Engineer: The target is an extracellular protein from Levilactobacillus, possibly a single domain of it, and the binder is a 92-residue minibinder.

Target sequence: MNKFVIGTAIALGIAGGFGWGTTAHAQTKWTAGTPQSLRGTWTQYRVQHKGHDTIVYWNELVATKKTVLIETEFGSQAYGGKRVGYRLNHGVYRLRDYDSSEKVWNYTKIKRNGQKMTLREYGRRHVGKPFKHVSGQVAHLTHNAKLNREALKSKS

Starting binder: GVYVYIVPAEKNATVEEIPAKQKEVLSKGGENGIPVPEADLGLTDDDDPVTIADRLQAYARKVVATQDEPVIVVVRVVLKDGKPYRVIVHRN

The predicted pose of the binder on its target:
Amino acid sequence: MNKFVIGTAIALGIAGGFGWGTTAHAQTKWTAGTPQSLRGTWTQYRVQHKGHDTIVYWNELVATKKTVLIETEFGSQAYGGKRVGYRLNHGVYRLRDYDSSEKVWNYTKIKRNGQKMTLREYGRRHVGKPFKHVSGQVAHLTHNAKLNREALKSKS
Amino acid sequence: GVYVYIVPAEKNATVEEIPAKQKEVLSKGGENGIPVPEADLGLTDDDDPVTIADRLQAYARKVVATQDEPVIVVVRVVLKDGKPYRVIVHRN
Repeated sequence: MNKFVIGTAIALGIAGGFGWGTTAHAQTKWTAGTPQSLRGTWTQYRVQHKGHDTIVYWNELVATKKTVLIETEFGSQAYGGKRVGYRLNHGVYRLRDYDSSEKVWNYTKIKRNGQKMTLREYGRRHVGKPFKHVSGQVAHLTHNAKLNREALKSKS
Repeated sequence: GVYVYIVPAEKNATVEEIPAKQKEVLSKGGENGIPVPEADLGLTDDDDPVTIADRLQAYARKVVATQDEPVIVVVRVVLKDGKPYRVIVHRN
């Protein structure tokens, strides 16, 4: 474990076992879809100015009832259409989503505090391979009510 | 692979408008970006995410410096694990 492991929550999450573990049978069930509390659009624009250039780093989570899109400057991107699930333990959401084009499950820890959200990738599992632990960078998102209303109006 | 997209932009585009323009371009055929060898960015298989982000930024700024008009440059890289990295640079 490195010093960036989130203390008790990470230990409890690891104990929950995701296909590598000492208790491979019927571990903890995943609830299909997304938790209602995380639905909507959550964004962070990180901006640097260097001379005449504006450098924009876009961090985003968009969750609907059955889908999730997570895009971060640290290389996370997921399309959760048909196979999105979550677990909630001690205020920490664990999302999984399946990327069918890469045949990989992405695993993300999420904590919401009011209009703020933190998220971090914590694992990946390619189909047919063991779970791989990832120490992802933490993204700090804010609920974006303007984009939520526009996203709800857009149908396609 | 590494792909570069050069998109006309308005002066004084807002921080929110810049990513929206990128999404528009990628949804309409953004996968047809200009391919660039990874070596041109100095990328290796062992680079950490911070190094990758710095190299993408440096390359994107090099590209915007060659443009005569306001642009948004998106540099996108897909590594072996299928995780895309991207950076967006706008020059007024």

Where do they meet?

Analyst: Mainly along the target strand from Asp53 to Trp58 and the loop around Phe74 to Ala78. Binder strand 4 pairs with that strand, while helices 1 and 2 contact its side chains. Every structure and change in binding here is predicted, not measured. Each mutant is compared with the best design so far, called the template.

Engineer: What does p.Arg91His do? Binder Arg91, in strand 4, forms a salt bridge with target Asp53.

Analyst: It is predicted to be tolerated, and the template stays. His91 hydrogen-bonds to Asp53, which may compensate for the lost bridge.

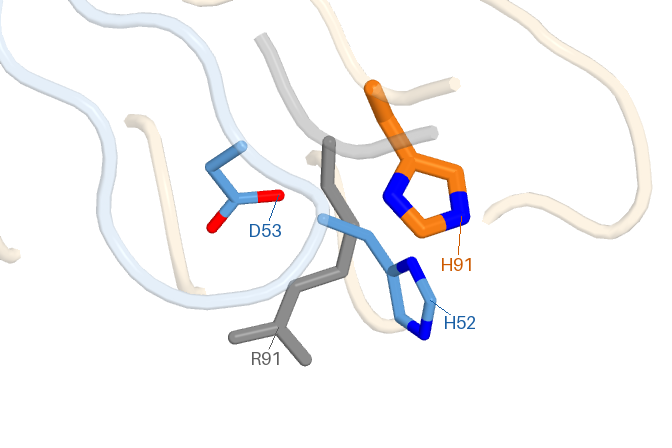
The p.Arg91His edit, with the old side chain gray, the new one orange, and target His52 and Asp53 blue. In every panel, a dashed line is a polar contact in that particular model; only those that persist from model to model count as bonds in the text.

Engineer: And p.Lys83Gln? This strand 4 lysine lies against target Gly75 and Arg124 and pairs with Glu121.

Analyst: Predicted binding is about the same, so the edit is not kept. Gln83 only grazes the target. Losing the attraction to Glu121 may be offset by relieving repulsion from Arg124.

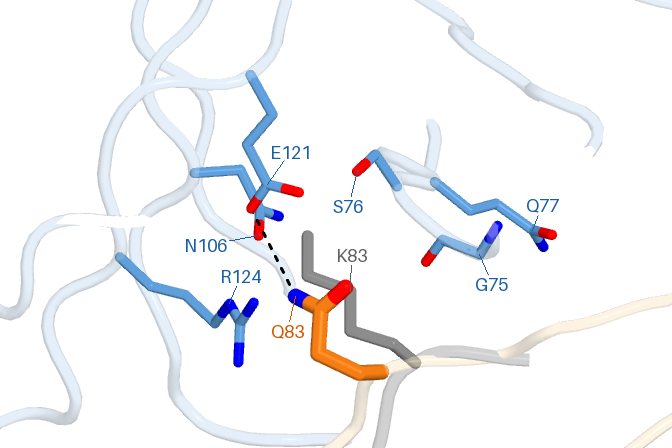
The p.Lys83Gln edit beside target Gly75, Glu121 and Arg124.

Engineer: What about p.Lys83Tyr at that same lysine, plus p.Val89Met? Binder Val89, also in strand 4, rests on target Asp53 and Ile55.

Analyst: This mutant is a far poorer predicted binder and is dropped. It cannot be placed reliably on the target, so contacts offer no explanation, and neither edit can be blamed alone.

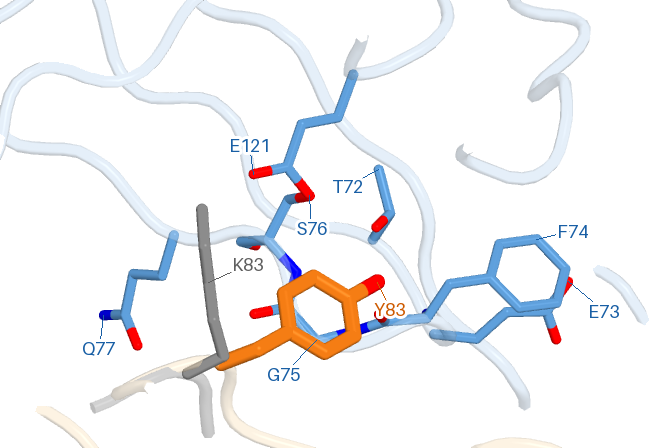
The p.Lys83Tyr edit laid onto the template's pose, near target Phe74, Gly75 and Glu121.

Engineer: In helix 1, p.Pro19Val replaces a proline touching target Tyr45, Val56 and Trp58. How does it fare?

Analyst: Predicted binding is stronger, and this becomes the template. Val19 contacts Tyr45 and Trp58. Binder Val15 gains target Val56 and binder Asn92 pairs with the backbone of target His52, though binder Glu16 leaves Tyr45 and binder Asp81 loses its salt bridge. Valine restores the backbone NH that proline lacks, which may steady the helix while keeping a nonpolar surface against the rings.

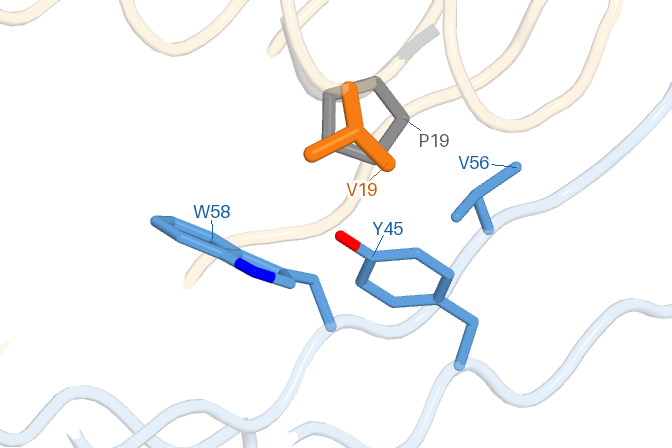
The p.Pro19Val edit among target Tyr45, Val56 and Trp58.

Engineer: And p.Glu24Gln, where helix 1 just brushes target Lys155?

Analyst: It is predicted to be neutral and is left out. Gln24 is equally peripheral, so its charge probably matters little.

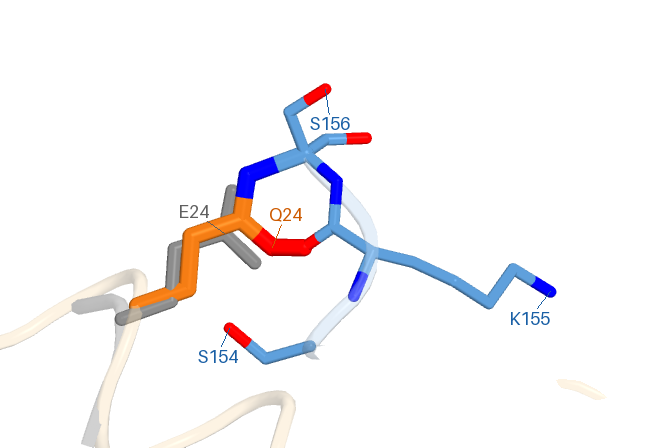
The p.Glu24Gln edit near target Lys155.

Engineer: What happens with p.Val19Tyr, replacing the valine against target Tyr45 and Trp58?

Analyst: Predicted binding holds level, and Val19 stays. Tyr19 lies on Trp58 and hydrogen-bonds to target Glu60, but gives up Tyr45. Trp58 also gains binder Val15 and loses binder Lys23, so the exchanges seem to balance.

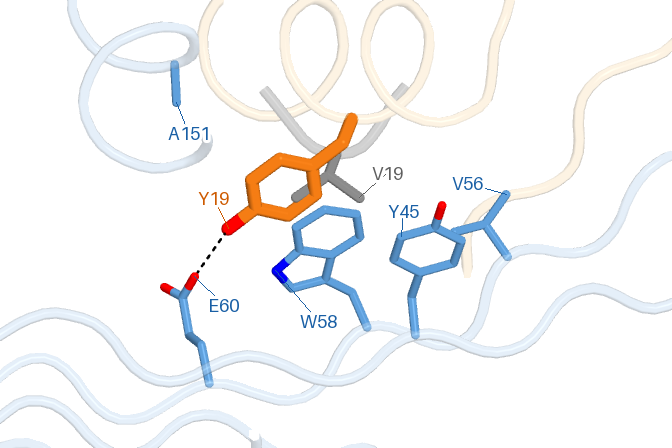
The p.Val19Tyr edit with target Tyr45, Trp58 and Glu60.

Engineer: In helix 2, binder Val64 hardly reaches target Asp53. What does p.Val64Lys do?

Analyst: It is predicted to be damaging and is rejected. Lys64 forms a salt bridge with Asp53, but the binder shifts, its Arg91 loses that same partner, and its Ile18 leaves target Val56. The new bridge apparently competes with an existing one.

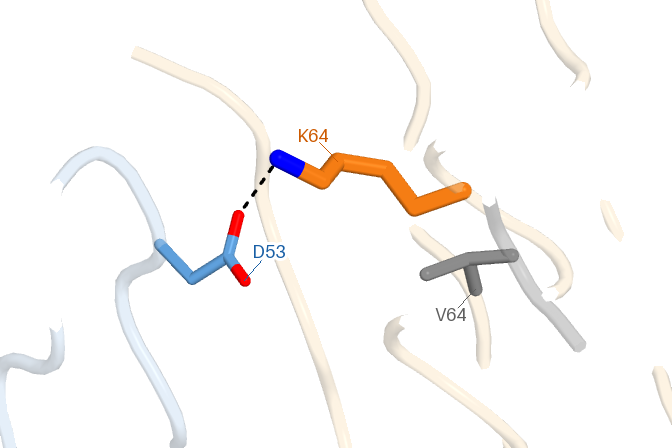
The p.Val64Lys edit beside target Asp53.

Engineer: Consider p.Val19Glu with p.Ile88Glu. Binder Val19 touches target Tyr45 and Trp58, while Ile88, in strand 4, meets target Val56 through both packing and backbone pairing.

Analyst: Predicted binding is far weaker, with no dependable bound arrangement, and both edits are discarded. Burying carboxylates against this hydrophobic patch is probably costly, though their separate effects are unknown.

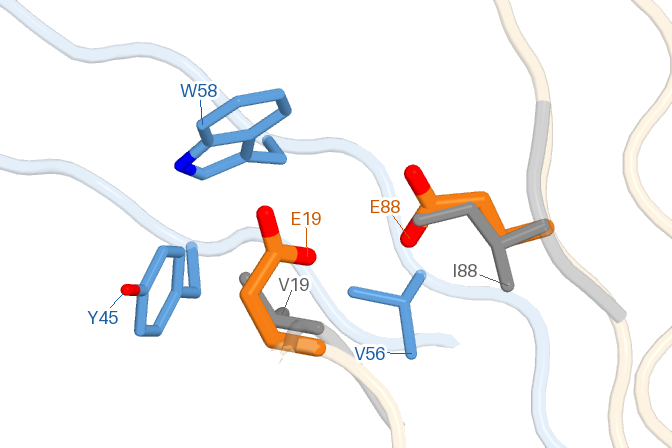
The p.Val19Glu and p.Ile88Glu edits laid onto the template's pose, with target Tyr45, Val56 and Trp58.

Engineer: What of p.Asn92Thr? The binder's terminal asparagine pairs with the backbone of target His52.

Analyst: It is predicted to be tolerated, without replacing the template. Thr92 keeps the pairing and adds a hydrogen bond to that backbone. Such a bond at a chain end may be worth little.

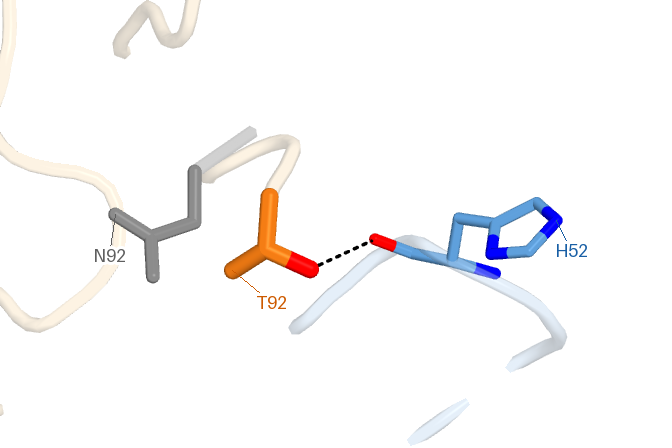
The p.Asn92Thr edit beside target His52.

Engineer: And p.His90Val, where strand 4 pairs with target Thr54?

Analyst: Predicted binding is essentially unchanged, so His90 stays. The binder shifts and its Val15 loses target Val47 and Val56, but Val90 preserves the backbone bond, which probably matters more than this side chain.

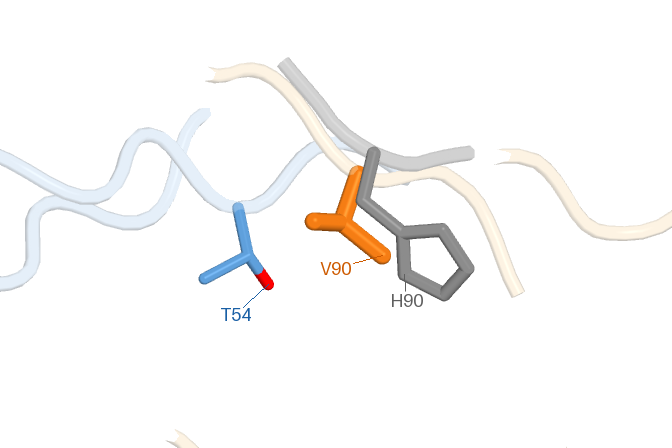
The p.His90Val edit beside target Thr54.

Engineer: How about p.Pro84Thr with p.Ile88Ala, both in strand 4? Pro84 skims target Gly75 and Ser76, and Ile88 pairs with and leans on target Val56.

Analyst: This is a far better predicted binder, and both edits enter the template. Thr84 makes a backbone hydrogen bond with Ser76 and contacts target Ala78, while Ala88 retains only its backbone pairing. Binder Ile18 now reaches target Thr54, and binder Ala53 meets target Tyr57. Replacing proline plausibly frees an NH for pairing, and alanine may permit a closer fit, but the credit cannot be divided.

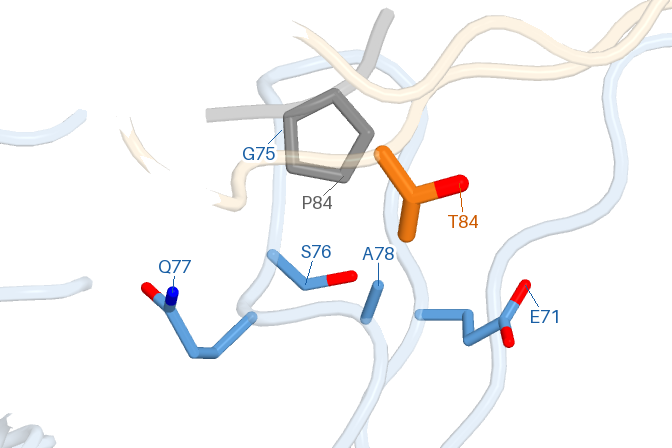
The p.Pro84Thr edit with target Gly75, Ser76 and Ala78.

Engineer: What does p.Ala88Asp do at that alanine paired with target Val56?

Analyst: Predicted binding weakens, so Ala88 remains. The backbone bond survives, but binder Val15 loses target Tyr45, and binder Ala53 loses its hydrogen bond to target Tyr57. A charge likely sits badly beside nonpolar Val56.

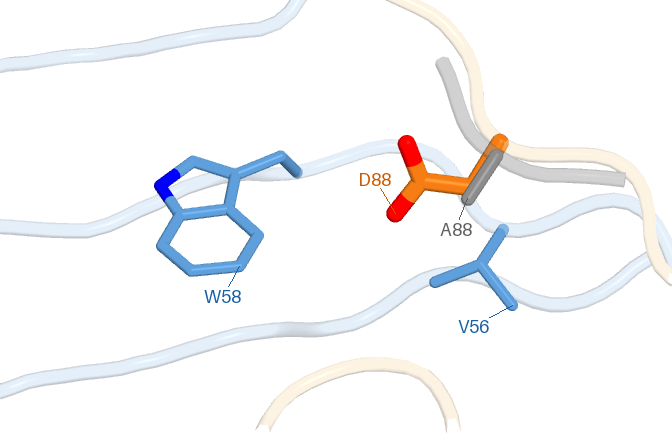
The p.Ala88Asp edit near target Val56 and Trp58.

Engineer: Take p.Gln22Ile with p.Lys80His. Gln22, in helix 1, grazes target Val56 and Trp58, and Lys80, in a binder loop, scarcely meets target Glu102.

Analyst: The pair is predicted to be damaging and is set aside. Ile22 and His80 remain marginal, while binder Arg91 loses packing against target Asp53 and binder Asn92 loses its pairing with target His52. The local contacts do not explain this or show which edit is responsible.

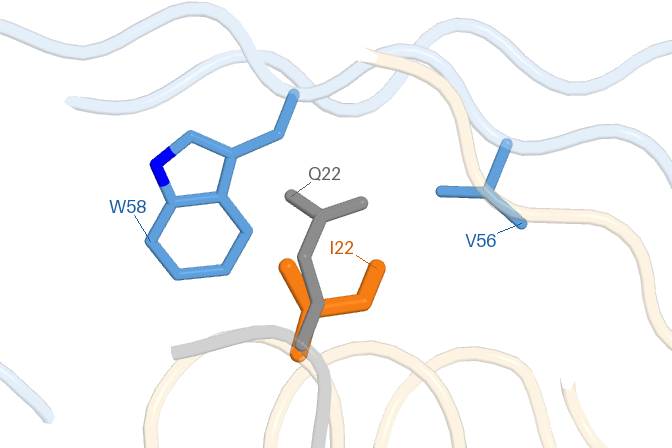
The p.Gln22Ile edit near target Val56 and Trp58.

Engineer: And p.Gln22Ala alone, at the same glutamine on the fringe of target Val56 and Trp58?

Analyst: That edit is predicted to be advantageous and joins the template. Binder Ala22 and Leu26 both settle against Trp58. A small, helix-favoring side chain probably lets the helix approach the ring.

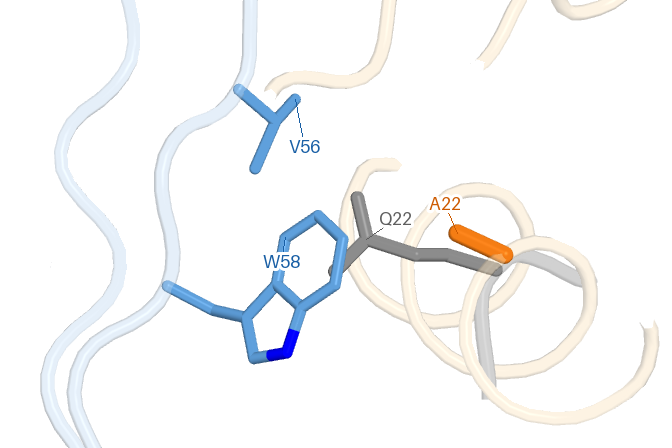
The p.Gln22Ala edit near target Val56 and Trp58.

Engineer: What about p.Lys83Arg with p.Thr84Ser? Binder Lys83 touches target Gly75, Ser76 and Arg124 and bridges to Glu121. Binder Thr84 pairs with Ser76 and touches target Ala78.

Analyst: Together they are predicted to be tolerated, and neither is kept. Arg83 retains the bridge and hydrogen-bonds to the Gly75 backbone, while Ser84 makes the same contacts as threonine. Both seem to preserve the essential chemistry.

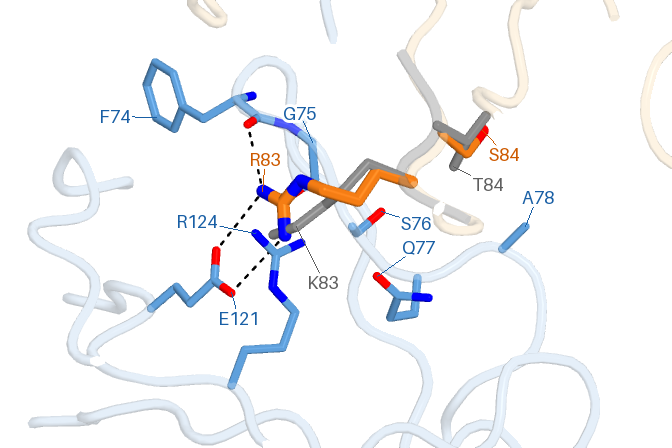
The p.Lys83Arg and p.Thr84Ser edits with target Gly75, Ser76, Ala78 and Glu121.

Engineer: How does p.His90Asn fare, at the histidine paired with target Thr54?

Analyst: It is a comparable predicted binder, and the template stands. Asn90 keeps the backbone bond, as valine does, again suggesting that the side chain is secondary.

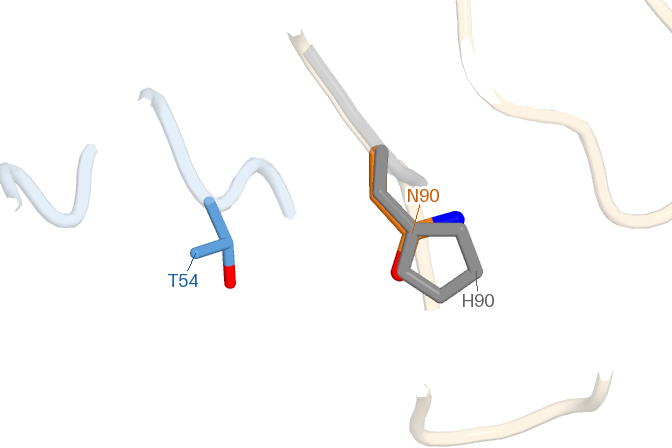
The p.His90Asn edit beside target Thr54.

Engineer: Suppose p.Gln57Glu accompanies p.Lys83Arg. Binder Gln57, in helix 2, hydrogen-bonds to target Gln48, Lys50 and Tyr57 and rests on Ile55. Binder Lys83 bridges to target Glu121.

Analyst: There is little predicted change, and neither edit is adopted. Glu57 loses Gln48 but forms a salt bridge with Lys50, keeping Ile55 and Tyr57, while Arg83 holds Glu121. The new charge pair may make up for the lost hydrogen bonding.

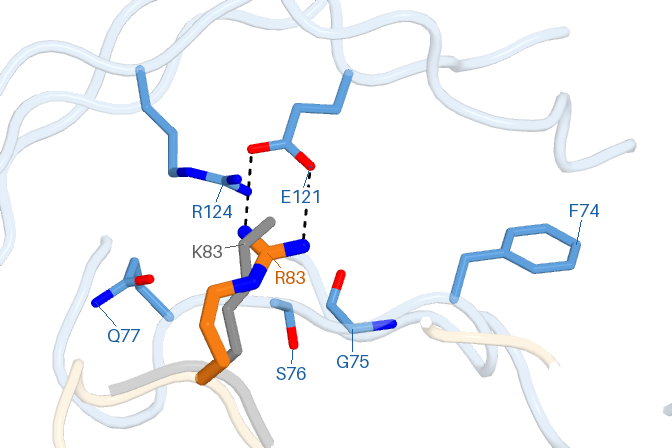
The p.Lys83Arg edit with target Gly75, Ser76, Glu121 and Arg124.

Engineer: And p.Val19Lys with p.Val64Arg? Binder Val19 sits against target Tyr45 and Trp58, and binder Val64 is only just within reach of target Asp53.

Analyst: Predicted binding is far weaker, so both valines stay. Lys19 touches and hydrogen-bonds to Tyr45 but loses Trp58, and Arg64 makes no bridge to Asp53. Binder Ala53 and Gly82 lose their bonds to target Tyr57 and Ala78, respectively. Charge beside the aromatic patch may be costly, but lysine at binder position 64 is unfavorable by itself, so either edit could contribute.

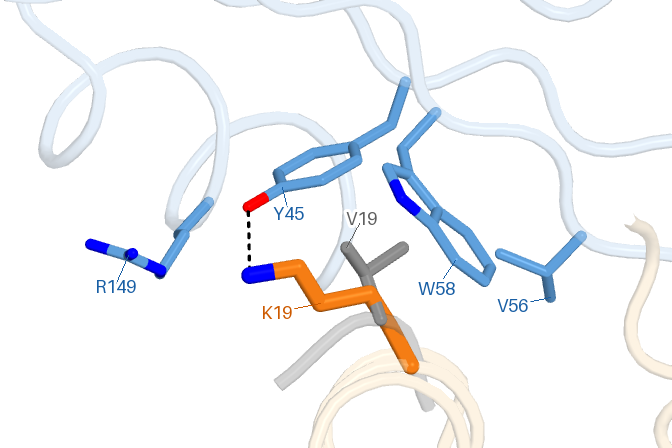
The p.Val19Lys edit among target Tyr45, Val56 and Trp58.

Engineer: Which design ranks best overall?

Analyst: The template carrying p.Pro19Val, p.Gln22Ala, p.Pro84Thr and p.Ile88Ala. It is a far better predicted binder than the start, with a confidently modelled interface.

Its sequence: GVYVYIVPAEKNATVEEIVAKAKEVLSKGGENGIPVPEADLGLTDDDDPVTIADRLQAYARKVVATQDEPVIVVVRVVLKDGKTYRVAVHRN

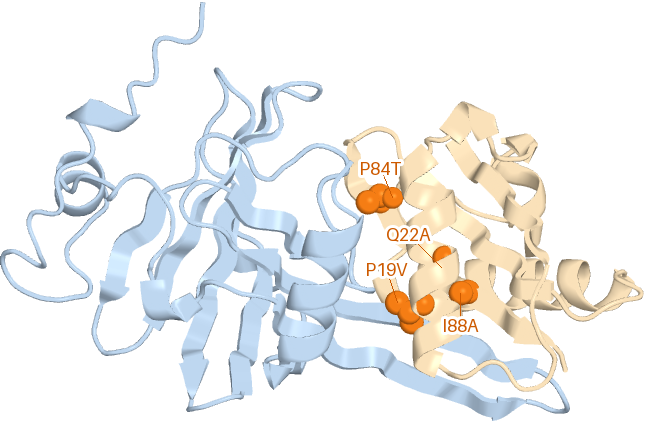
The whole final complex, with the target pale blue, the binder pale orange, and side chains that differ from the start as orange spheres.

Engineer: So what does this target want from a binder?

Analyst: The predictions favor backbone pairing along strand 4 and its ends, with binder positions 82, 84, 88, 90 and 92 bonded to target Ala78, Ser76, Val56, Thr54 and His52. Threonine or serine at 84 together with alanine at 88 suits this arrangement, while 90 and 92 accept alternatives.

They also favor a largely nonpolar helix 1 face over target Tyr45, Val56 and Trp58: binder Val15, Ile18 and Leu26, valine or tyrosine at 19, and a small alanine at 22. The polar contacts are more forgiving. Binder position 57 takes glutamine or glutamate near target Lys50, 83 takes lysine, arginine or glutamine, and 91 takes arginine or histidine opposite target Asp53.

In the binder, the predictions argue against an acid at 88, proline at 19, and a positive charge at 64 that competes for Asp53. Charge at 19 and proline at 84 also look unfavorable, as do Tyr83 with Met89 and Ile22 with His80, though that evidence comes only from paired edits.